A Helical Minibinder for an Actinomycete Ester Cyclase

The starting design is an 81-residue minibinder that rests mainly two of its helices against an ester cyclase from Actinomycetes. Its effects on binding, like the structures described here, come from computation rather than measurement and may be mistaken.

Target sequence: MTQATELYDKWIRAWNGEMDLIDEIISPDFHFHPTNEESGEDYSGRDGVRKMITSSRTLFTPITFSIEIDPIIQGDLLAARWIGEGQYAGGFPGATAEPGTRVRFSAIDILRFKDGKFIEYWHNADDLTFMSSIGAVSFNG

Starting binder sequence: SLDELHKEANKYSKKYKEAIDKGDPELRLKRLDEWRDFLEQYKKEHPDDDDDVAFIDVLLEYMQKVAYPEVIRELERQRRQ

Predicted structure:
């Protein structure tokens, strides 16, 4: 297991609730690159990563993230695919699903590492699958 | 607690969904306002509950970026008819 692979395992452990790992694996200079720059999302630094993780986890009781495809590494970049699986907590605006509805969705991470820490992050999740599974969006429209 | 927030948010979500089903954008707007006011007040009263605040902020952001624009567009559409 490479040093970058060990770093990514800790990244997934942080997403599963081991938030104290963030100081170990995240650079203070960490920068998140949102898919839509107009979104106004600002997840800079260690606090930004904590906010990102907490915001995601609160929608579920529970959620577990697991690595589906082990990291592919080139230079100082890694890419990996994870699966989020759990139960919807209820309360999302416009959703029709009952609390406890099972959800499963995937995402791809691209992370840059430097000096044993992650410093940049690009992320794409299958949000449409998640939102559809809780009835928050419709494919007919 | 987060469990309490999930239960309350689910009640508001159902009322909002009911307004959508009726095709009544003025009622949808009223339900969104009531929900937003509850969330903002809860956050003021429990500012140190990090999980509660994170949940509230996710909902408020979705409301501002998605739900409110949708209902405003529907109100404008009905006025043109």
């Amino acid at each position: 297991m490479t040093q970058a692979t060990e770093l990514y395992d800790k990244w997934i452990r942080a997403w599963n609730g081991e938030m104290d790992l963030i100081d170990e694996i995240i650079s203070p200079d960490f920068h998140f690159h949102p898919t839509n720059e107009e979104s106004g999302e600002d997840y800079s630094g260690r606090d930004g990563v904590r906010k990102m993780i907490t915001s995601s986890r609160t929608l579920f009781t529970p959620i577990t993230f697991s690595i589906e495809i082990d990291p592919i590494i080139q230079g100082d970049l890694l890419a990996a695919r994870w699966i989020g699986e759990g139960q919807y907590a209820g309360g999302f605006p416009g959703a029709t699903a009952e609390p406890g509805t099972r959800v499963r969705f995937s995402a791809i991470d691209i992370l840059r590492f430097k000096d044993g820490k992650f410093i940049e992050y690009w992320h794409n999740a299958d949000d449409l699958t998640f939102m559809s599974s809780i009835g928050a969006v419709s494919f007919n429209g | 607690s987060l469990d309490e927030l999930h239960k309350e948010a689910n009640k508001y979500s159902k009322k909002y969904k009911e307004a959508i089903d009726k095709g009544d954008p003025e009622l949808r707007l009223k339900r969104l306002d009531e929900w937003r006011d509850f969330l903002e007040q809860y956050k003021k009263e429990h500012p140190d509950d990090d999980d509660d605040v994170a949940f509230i902020d996710v909902l408020l952001e979705y409301m501002q970026k998605v739900a409110y624009p949708e209902v405003i567009r529907e109100l404008e559409r009905q006025r043109r008819q």

Binder helix 1 follows a target loop running from A89 to P99. Along it, H6 hydrogen bonds to the backbone of target T58, S13 does the same with target F92, and K14 forms a salt bridge with target E98. Helix 2 of the binder places W35 against target G91 and P93. In helix 3, F55 and V58 lie on a target helix bearing S55, T58 and L59, while the binder's L59, Y62 and M63 gather around target P93. Each step below makes one or two changes to the running best and is compared with it.

1. The first step combines F55V and K65I in binder helix 3. F55 packs against target T58 and L59, and K65 hydrogen bonds to the backbone of target S39. The pair is predicted to weaken binding greatly and is set aside. The variant has no reliable placement on the target. Valine offers less surface than phenylalanine, and isoleucine cannot make a side-chain hydrogen bond, so either change could be responsible.

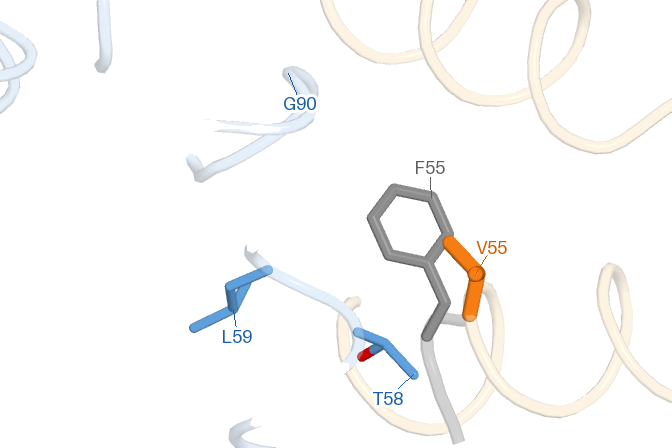
F55V beside target T58, L59 and G90, with the old side chain in gray, the new one in orange and the target's residues in blue. These views use one predicted model apiece and draw its polar contacts as dashes; the text goes by what most predictions agree on, which may be fewer bonds.

2. A9R alters a helix 1 alanine that lies against target G91. The result is a far poorer predicted binder, and alanine stays. No trustworthy bound structure emerges. Because glycine lets a neighbouring helix approach closely, there is probably too little room here for a long, charged arginine.

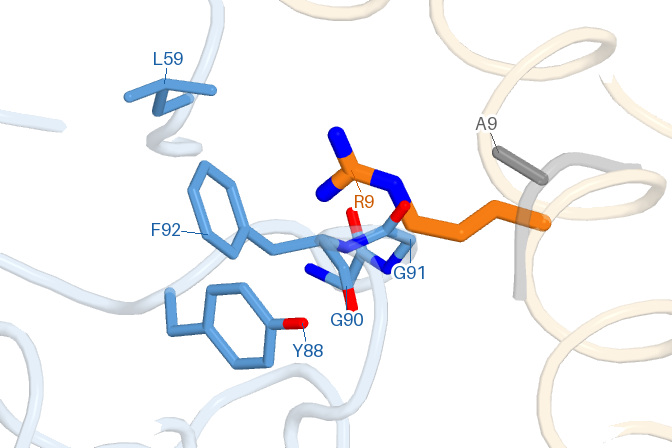
A9R, with the variant laid onto the earlier design's pose, near target L59, Y88, G90, G91 and F92.

3. D51L and L59F are made together in helix 3. The aspartate only grazes target T54 and T58, whereas the leucine packs on target F92 and P93. By the score this variant is much inferior, so the starting design remains the running best. Its position on the target is uncertain. A rigid ring may crowd the space that leucine fills, although the loss of the aspartate could also matter.

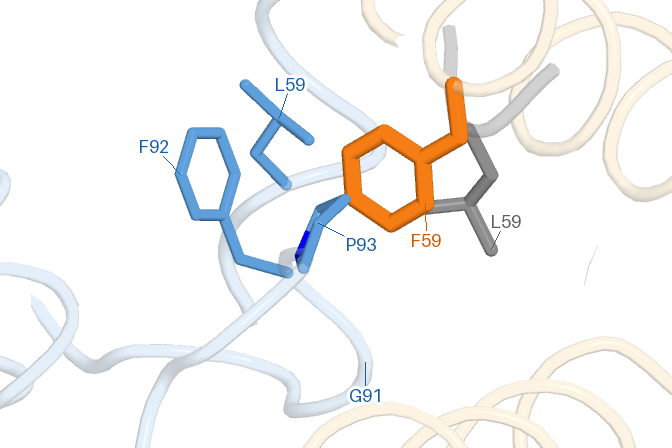
L59F with target L59, G91, F92 and P93.

4. This step pairs N10Q in helix 1 with A54L in helix 3. N10 rests on target P99, and A54 makes only slight contact with target T54, S55 and T58. Together the changes are predicted to strengthen binding greatly, and both enter the new running best. Q10 hydrogen bonds to target Y88 and to the backbone of G91, A95 and A97, while packing on Y88, G90 and P99. L54 settles against target T54 and T58, and binder S13 gains a hydrogen bond to the backbone of target G94. The longer amide plausibly reaches further into the loop, and leucine covers surface that alanine leaves open. Neither change is tested alone, so the credit cannot be divided.

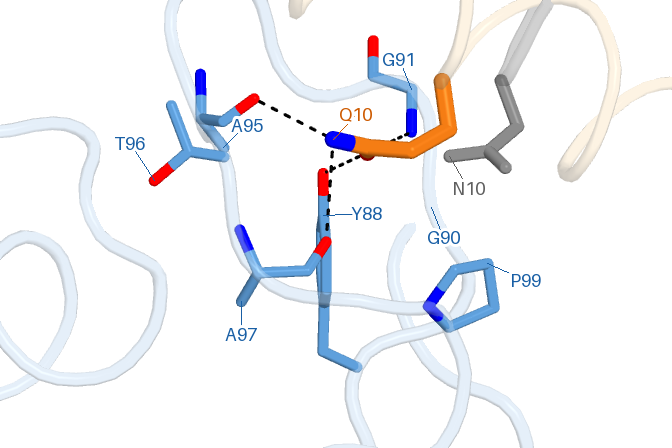
N10Q among target Y88, G90, G91, A95, T96, A97 and P99.

5. K17V shortens a helix 1 side chain that packs on target G94 and T96. The variant is inferior by the score and is not kept. Valine touches the same residues, while binder Q10 loses its hydrogen bonds to target Y88 and A95. Valine is less suited to a helix than lysine, which may contribute, but the contacts give no clear explanation.

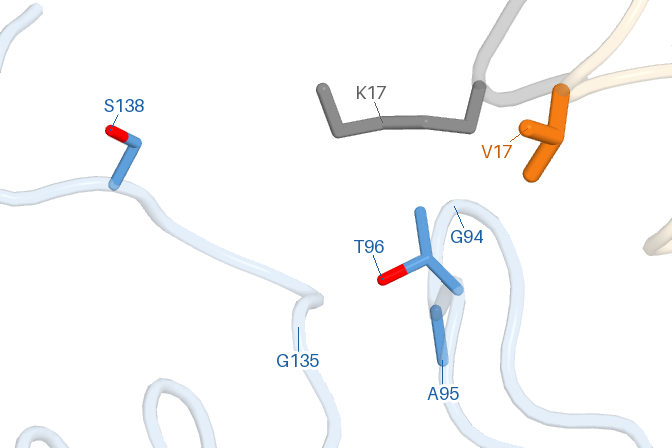
K17V near target G94, A95, T96, G135 and S138.

6. Next come K7A and F55Y. In the running best, binder K7 brushes target P99, and F55 sits lightly against target T58, L59, G90 and G91. Predicted binding weakens sharply, and both changes are dropped. A7 makes no lasting contact, Y55 packs on target T58 and L59, and binder Q10 again loses its bonds to target Y88 and A95. The added hydroxyl may sit badly at the interface, but this step alone cannot separate it from the lost lysine.

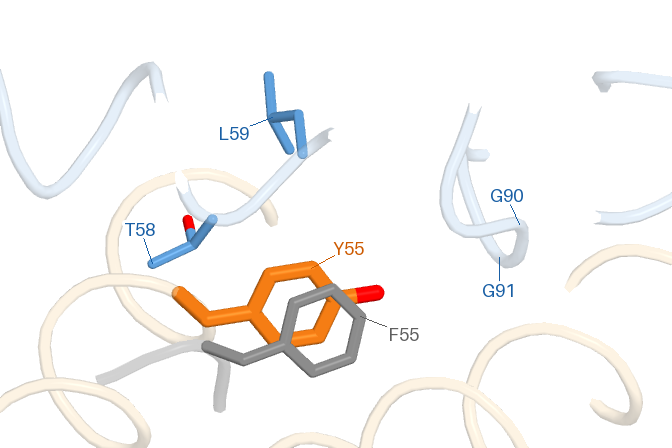
F55Y, one of the two changes, with target T58, L59, G90 and G91.

7. H6L replaces the helix 1 histidine that hydrogen bonds to the backbone of target T58 and packs on A89 and G90. This gives a much poorer predicted binder, so histidine is retained. The variant cannot be placed with confidence. Leucine supplies bulk but no polar group, which suggests that the hydrogen bond helps fix this end of the helix on the target.

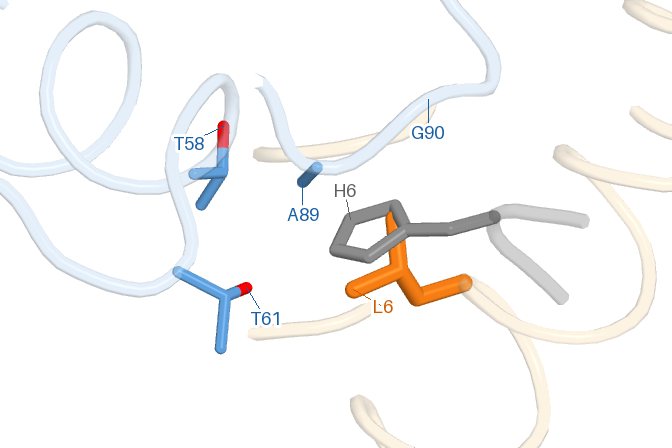
H6L beside target T58, T61, A89 and G90.

8. F55Y is now made alone, at the binder phenylalanine that lightly meets target T58, L59, G90 and G91. It is predicted to weaken binding greatly and is discarded. Y55 packs on target T58 and L59, and the surrounding contacts shift as in step 6, so the tyrosine is enough to produce a large loss without K7A. Its hydroxyl probably crowds the site or is shielded from water without finding a partner.

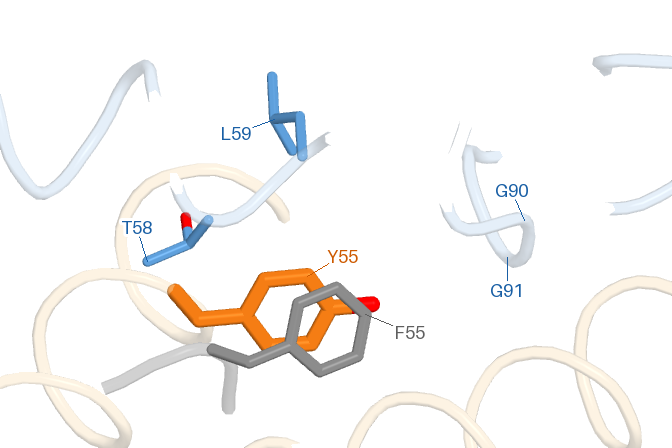
The single change F55Y with target T58, L59, G90 and G91.

9. L54D puts an acid in place of the binder leucine that covers target T54 and T58. The score ranks the variant as inferior, and leucine stays. D54 still touches target T54 but no longer packs on T58. The likely cost is a charge, which prefers water, set against the methyl groups of these threonines.

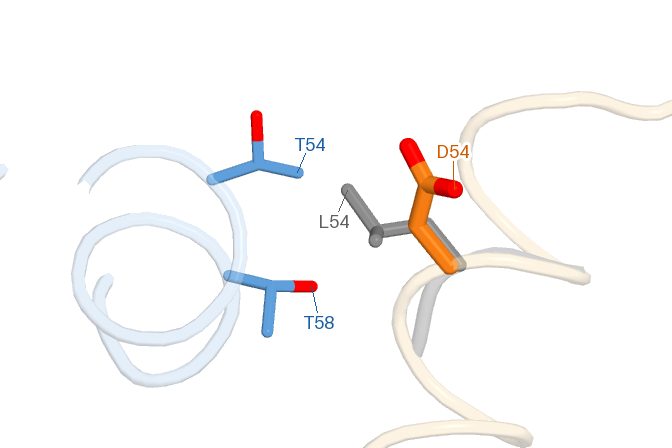
L54D facing target T54 and T58.

10. Q10E keeps the shape of binder residue 10 but makes it acidic. The glutamine hydrogen bonds to target Y88 and the backbone of G91, A95 and A97, and packs on Y88, G90 and P99. Glutamate makes a poorer predicted binder and is not carried forward. It retains the bond to target G91 and the contact with P99, loses the others, and lies near target E98. Repulsion between the acids is a likely cause, along with the inability of a carboxylate to donate hydrogen bonds to backbone carbonyls.

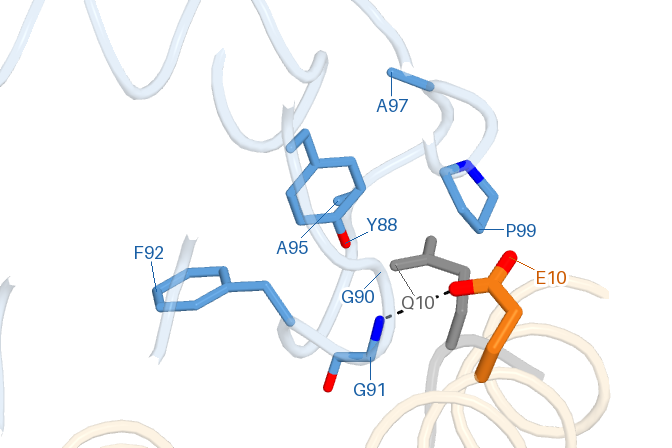
Q10E among target Y88, G90, G91, F92, A95, A97 and P99.

11. S13I and Y62I introduce an isoleucine into each of the main contacting helices. In the running best, S13 hydrogen bonds to the backbone of target F92, G94 and A95, and Y62 packs on target P93. The combination is far inferior by the score and is abandoned. No dependable complex is obtained. Isoleucine can reproduce neither the serine's hydrogen bonds nor the tyrosine's flat face, and either loss might account for the result.

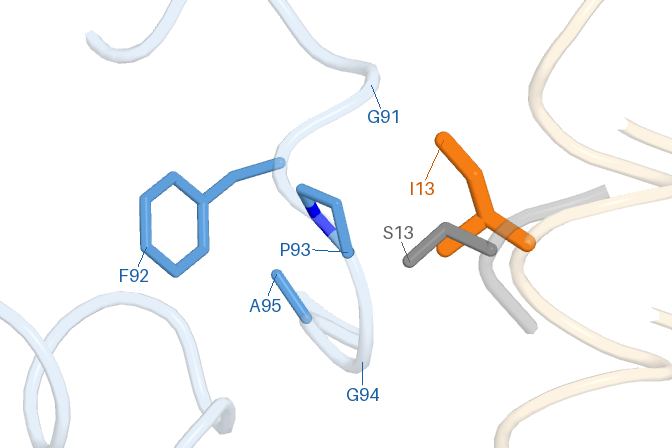
S13I, with the variant laid onto the earlier design's pose, beside target G91, F92, P93, G94 and A95.

12. L54A and F55W alter adjacent residues of binder helix 3. The leucine packs on target T54 and T58, and the phenylalanine skims target T58, L59, G90 and G91. A large weakening of binding is predicted, leaving the running best unchanged. The binder finds no well-defined position. Tryptophan may be too large for a site that already disfavors tyrosine, though the smaller residue at 54 could share the blame.

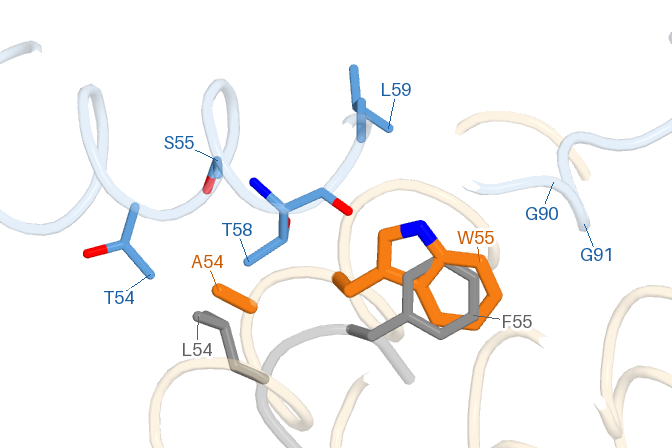
F55W and L54A with target T54, S55, T58, L59, G90 and G91.

13. S13N exchanges the binder serine that bonds to the backbone of target F92, G94 and A95 for asparagine. The variant is far superior by the score and becomes the running best. N13 keeps those hydrogen bonds and also packs on target P93, as binder Y16 now does. An amide can both donate and accept hydrogen bonds, and it probably fills this bend of the loop better than a hydroxyl. Binder Q10 loses its bonds to target Y88 and A95 here too, so their loss is unlikely to explain the earlier setbacks by itself.

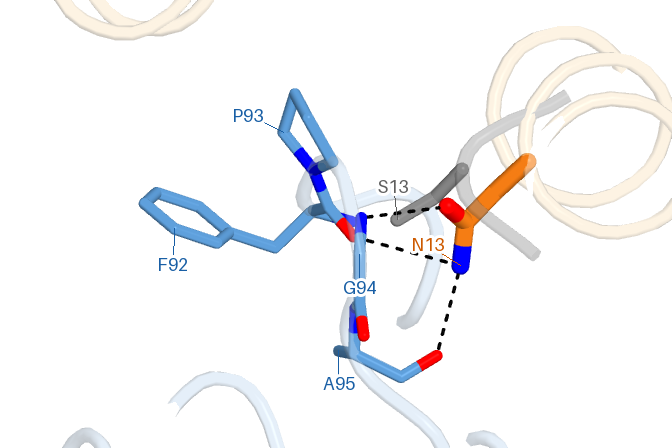
S13N against target F92, P93, G94 and A95.

14. K17V and L54A are combined in the design carrying N13. Here binder K17 packs on target G94 and T96, and L54 on target K51 and T54. Predicted binding is essentially unchanged, and the running best stands. V17 keeps the contact with target G94 and A54 that with T54, while binder L2 leaves target T58. Since K17V was unfavorable in step 5, its effect seems to depend on context. Perhaps N13 holds the loop well enough for these outer contacts to matter less.

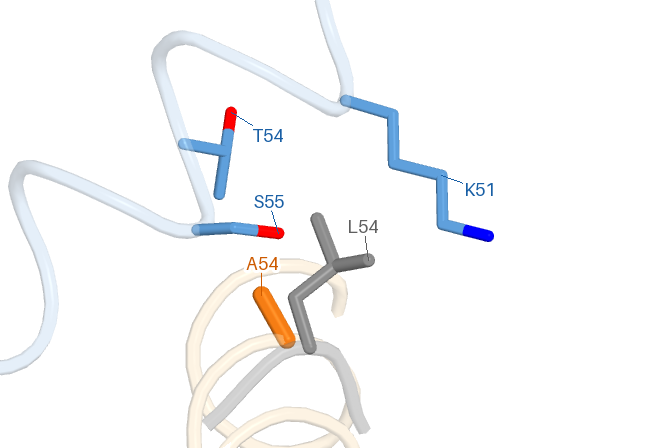
L54A near target K51, T54 and S55.

15. N13G removes the binder side chain that hydrogen bonds to the backbone of target F92, G94 and A95 and rests on P93. The glycine variant is a far poorer predicted binder, and asparagine is kept. Its bound arrangement is unresolved. Glycine gives up the side-chain interactions and also tends to loosen helices, and both effects probably contribute.

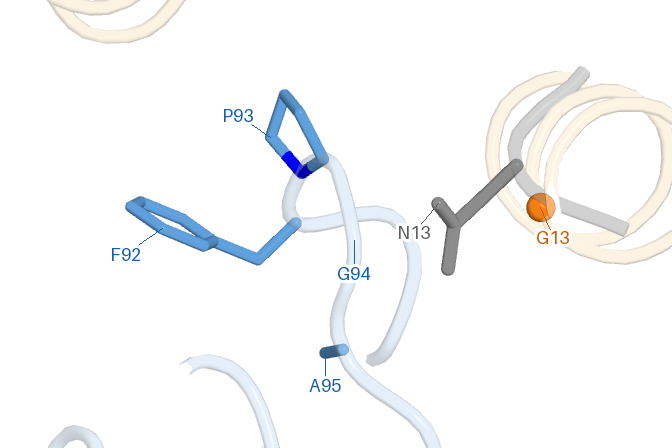
N13G, with the variant laid onto the earlier design's pose, beside target F92, P93, G94 and A95.

16. M63A and K65L are made in binder helix 3, where the methionine packs on target P93 and the lysine only glances off target E38 and S39. They are predicted to weaken binding greatly and are not adopted. A63 still touches target P93, but L65 has no stable partner. Helix 1 appears to slip, as binder Q10 and N13 lose their bonds to the backbone of target G91 and F92, respectively. Thinner packing around the proline, or the loss of a positive charge near an acidic loop, could underlie this shift.

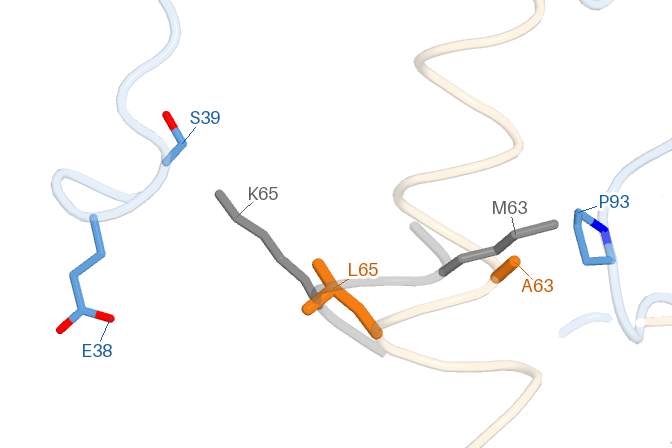
M63A and K65L with target E38, S39 and P93.

The best design overall is that of step 13, which carries N10Q, S13N and A54L. It is far superior to the start by the score, and its interface is modelled with confidence.

Final binder sequence: SLDELHKEAQKYNKKYKEAIDKGDPELRLKRLDEWRDFLEQYKKEHPDDDDDVLFIDVLLEYMQKVAYPEVIRELERQRRQ

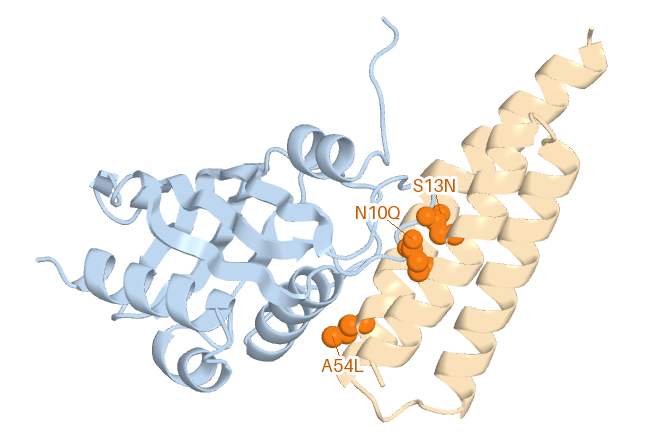
The whole final complex, with the target in pale blue, the binder in pale orange and the side chains that differ from the start as orange spheres.

For this target, the predictions favor a binder that meets exposed backbone with neutral polar side chains. On helix 1, this means histidine at 6 for target T58, glutamine at 10 for target G91, and asparagine at 13 for target F92, G94 and A95, with a small alanine at 9 against target G91. Nonpolar packing completes the interface: binder F55 and V58 cover the target helix around L59, while binder W35, L59, Y62 and M63 surround target P93, although these residues are either untested or mostly changed in pairs. Positions 17 and 54 appear more tolerant once N13 is present. The predictions disfavor acids at 10 and 54, arginine at 9, leucine at 6, glycine at 13, and even the added hydroxyl of tyrosine at 55.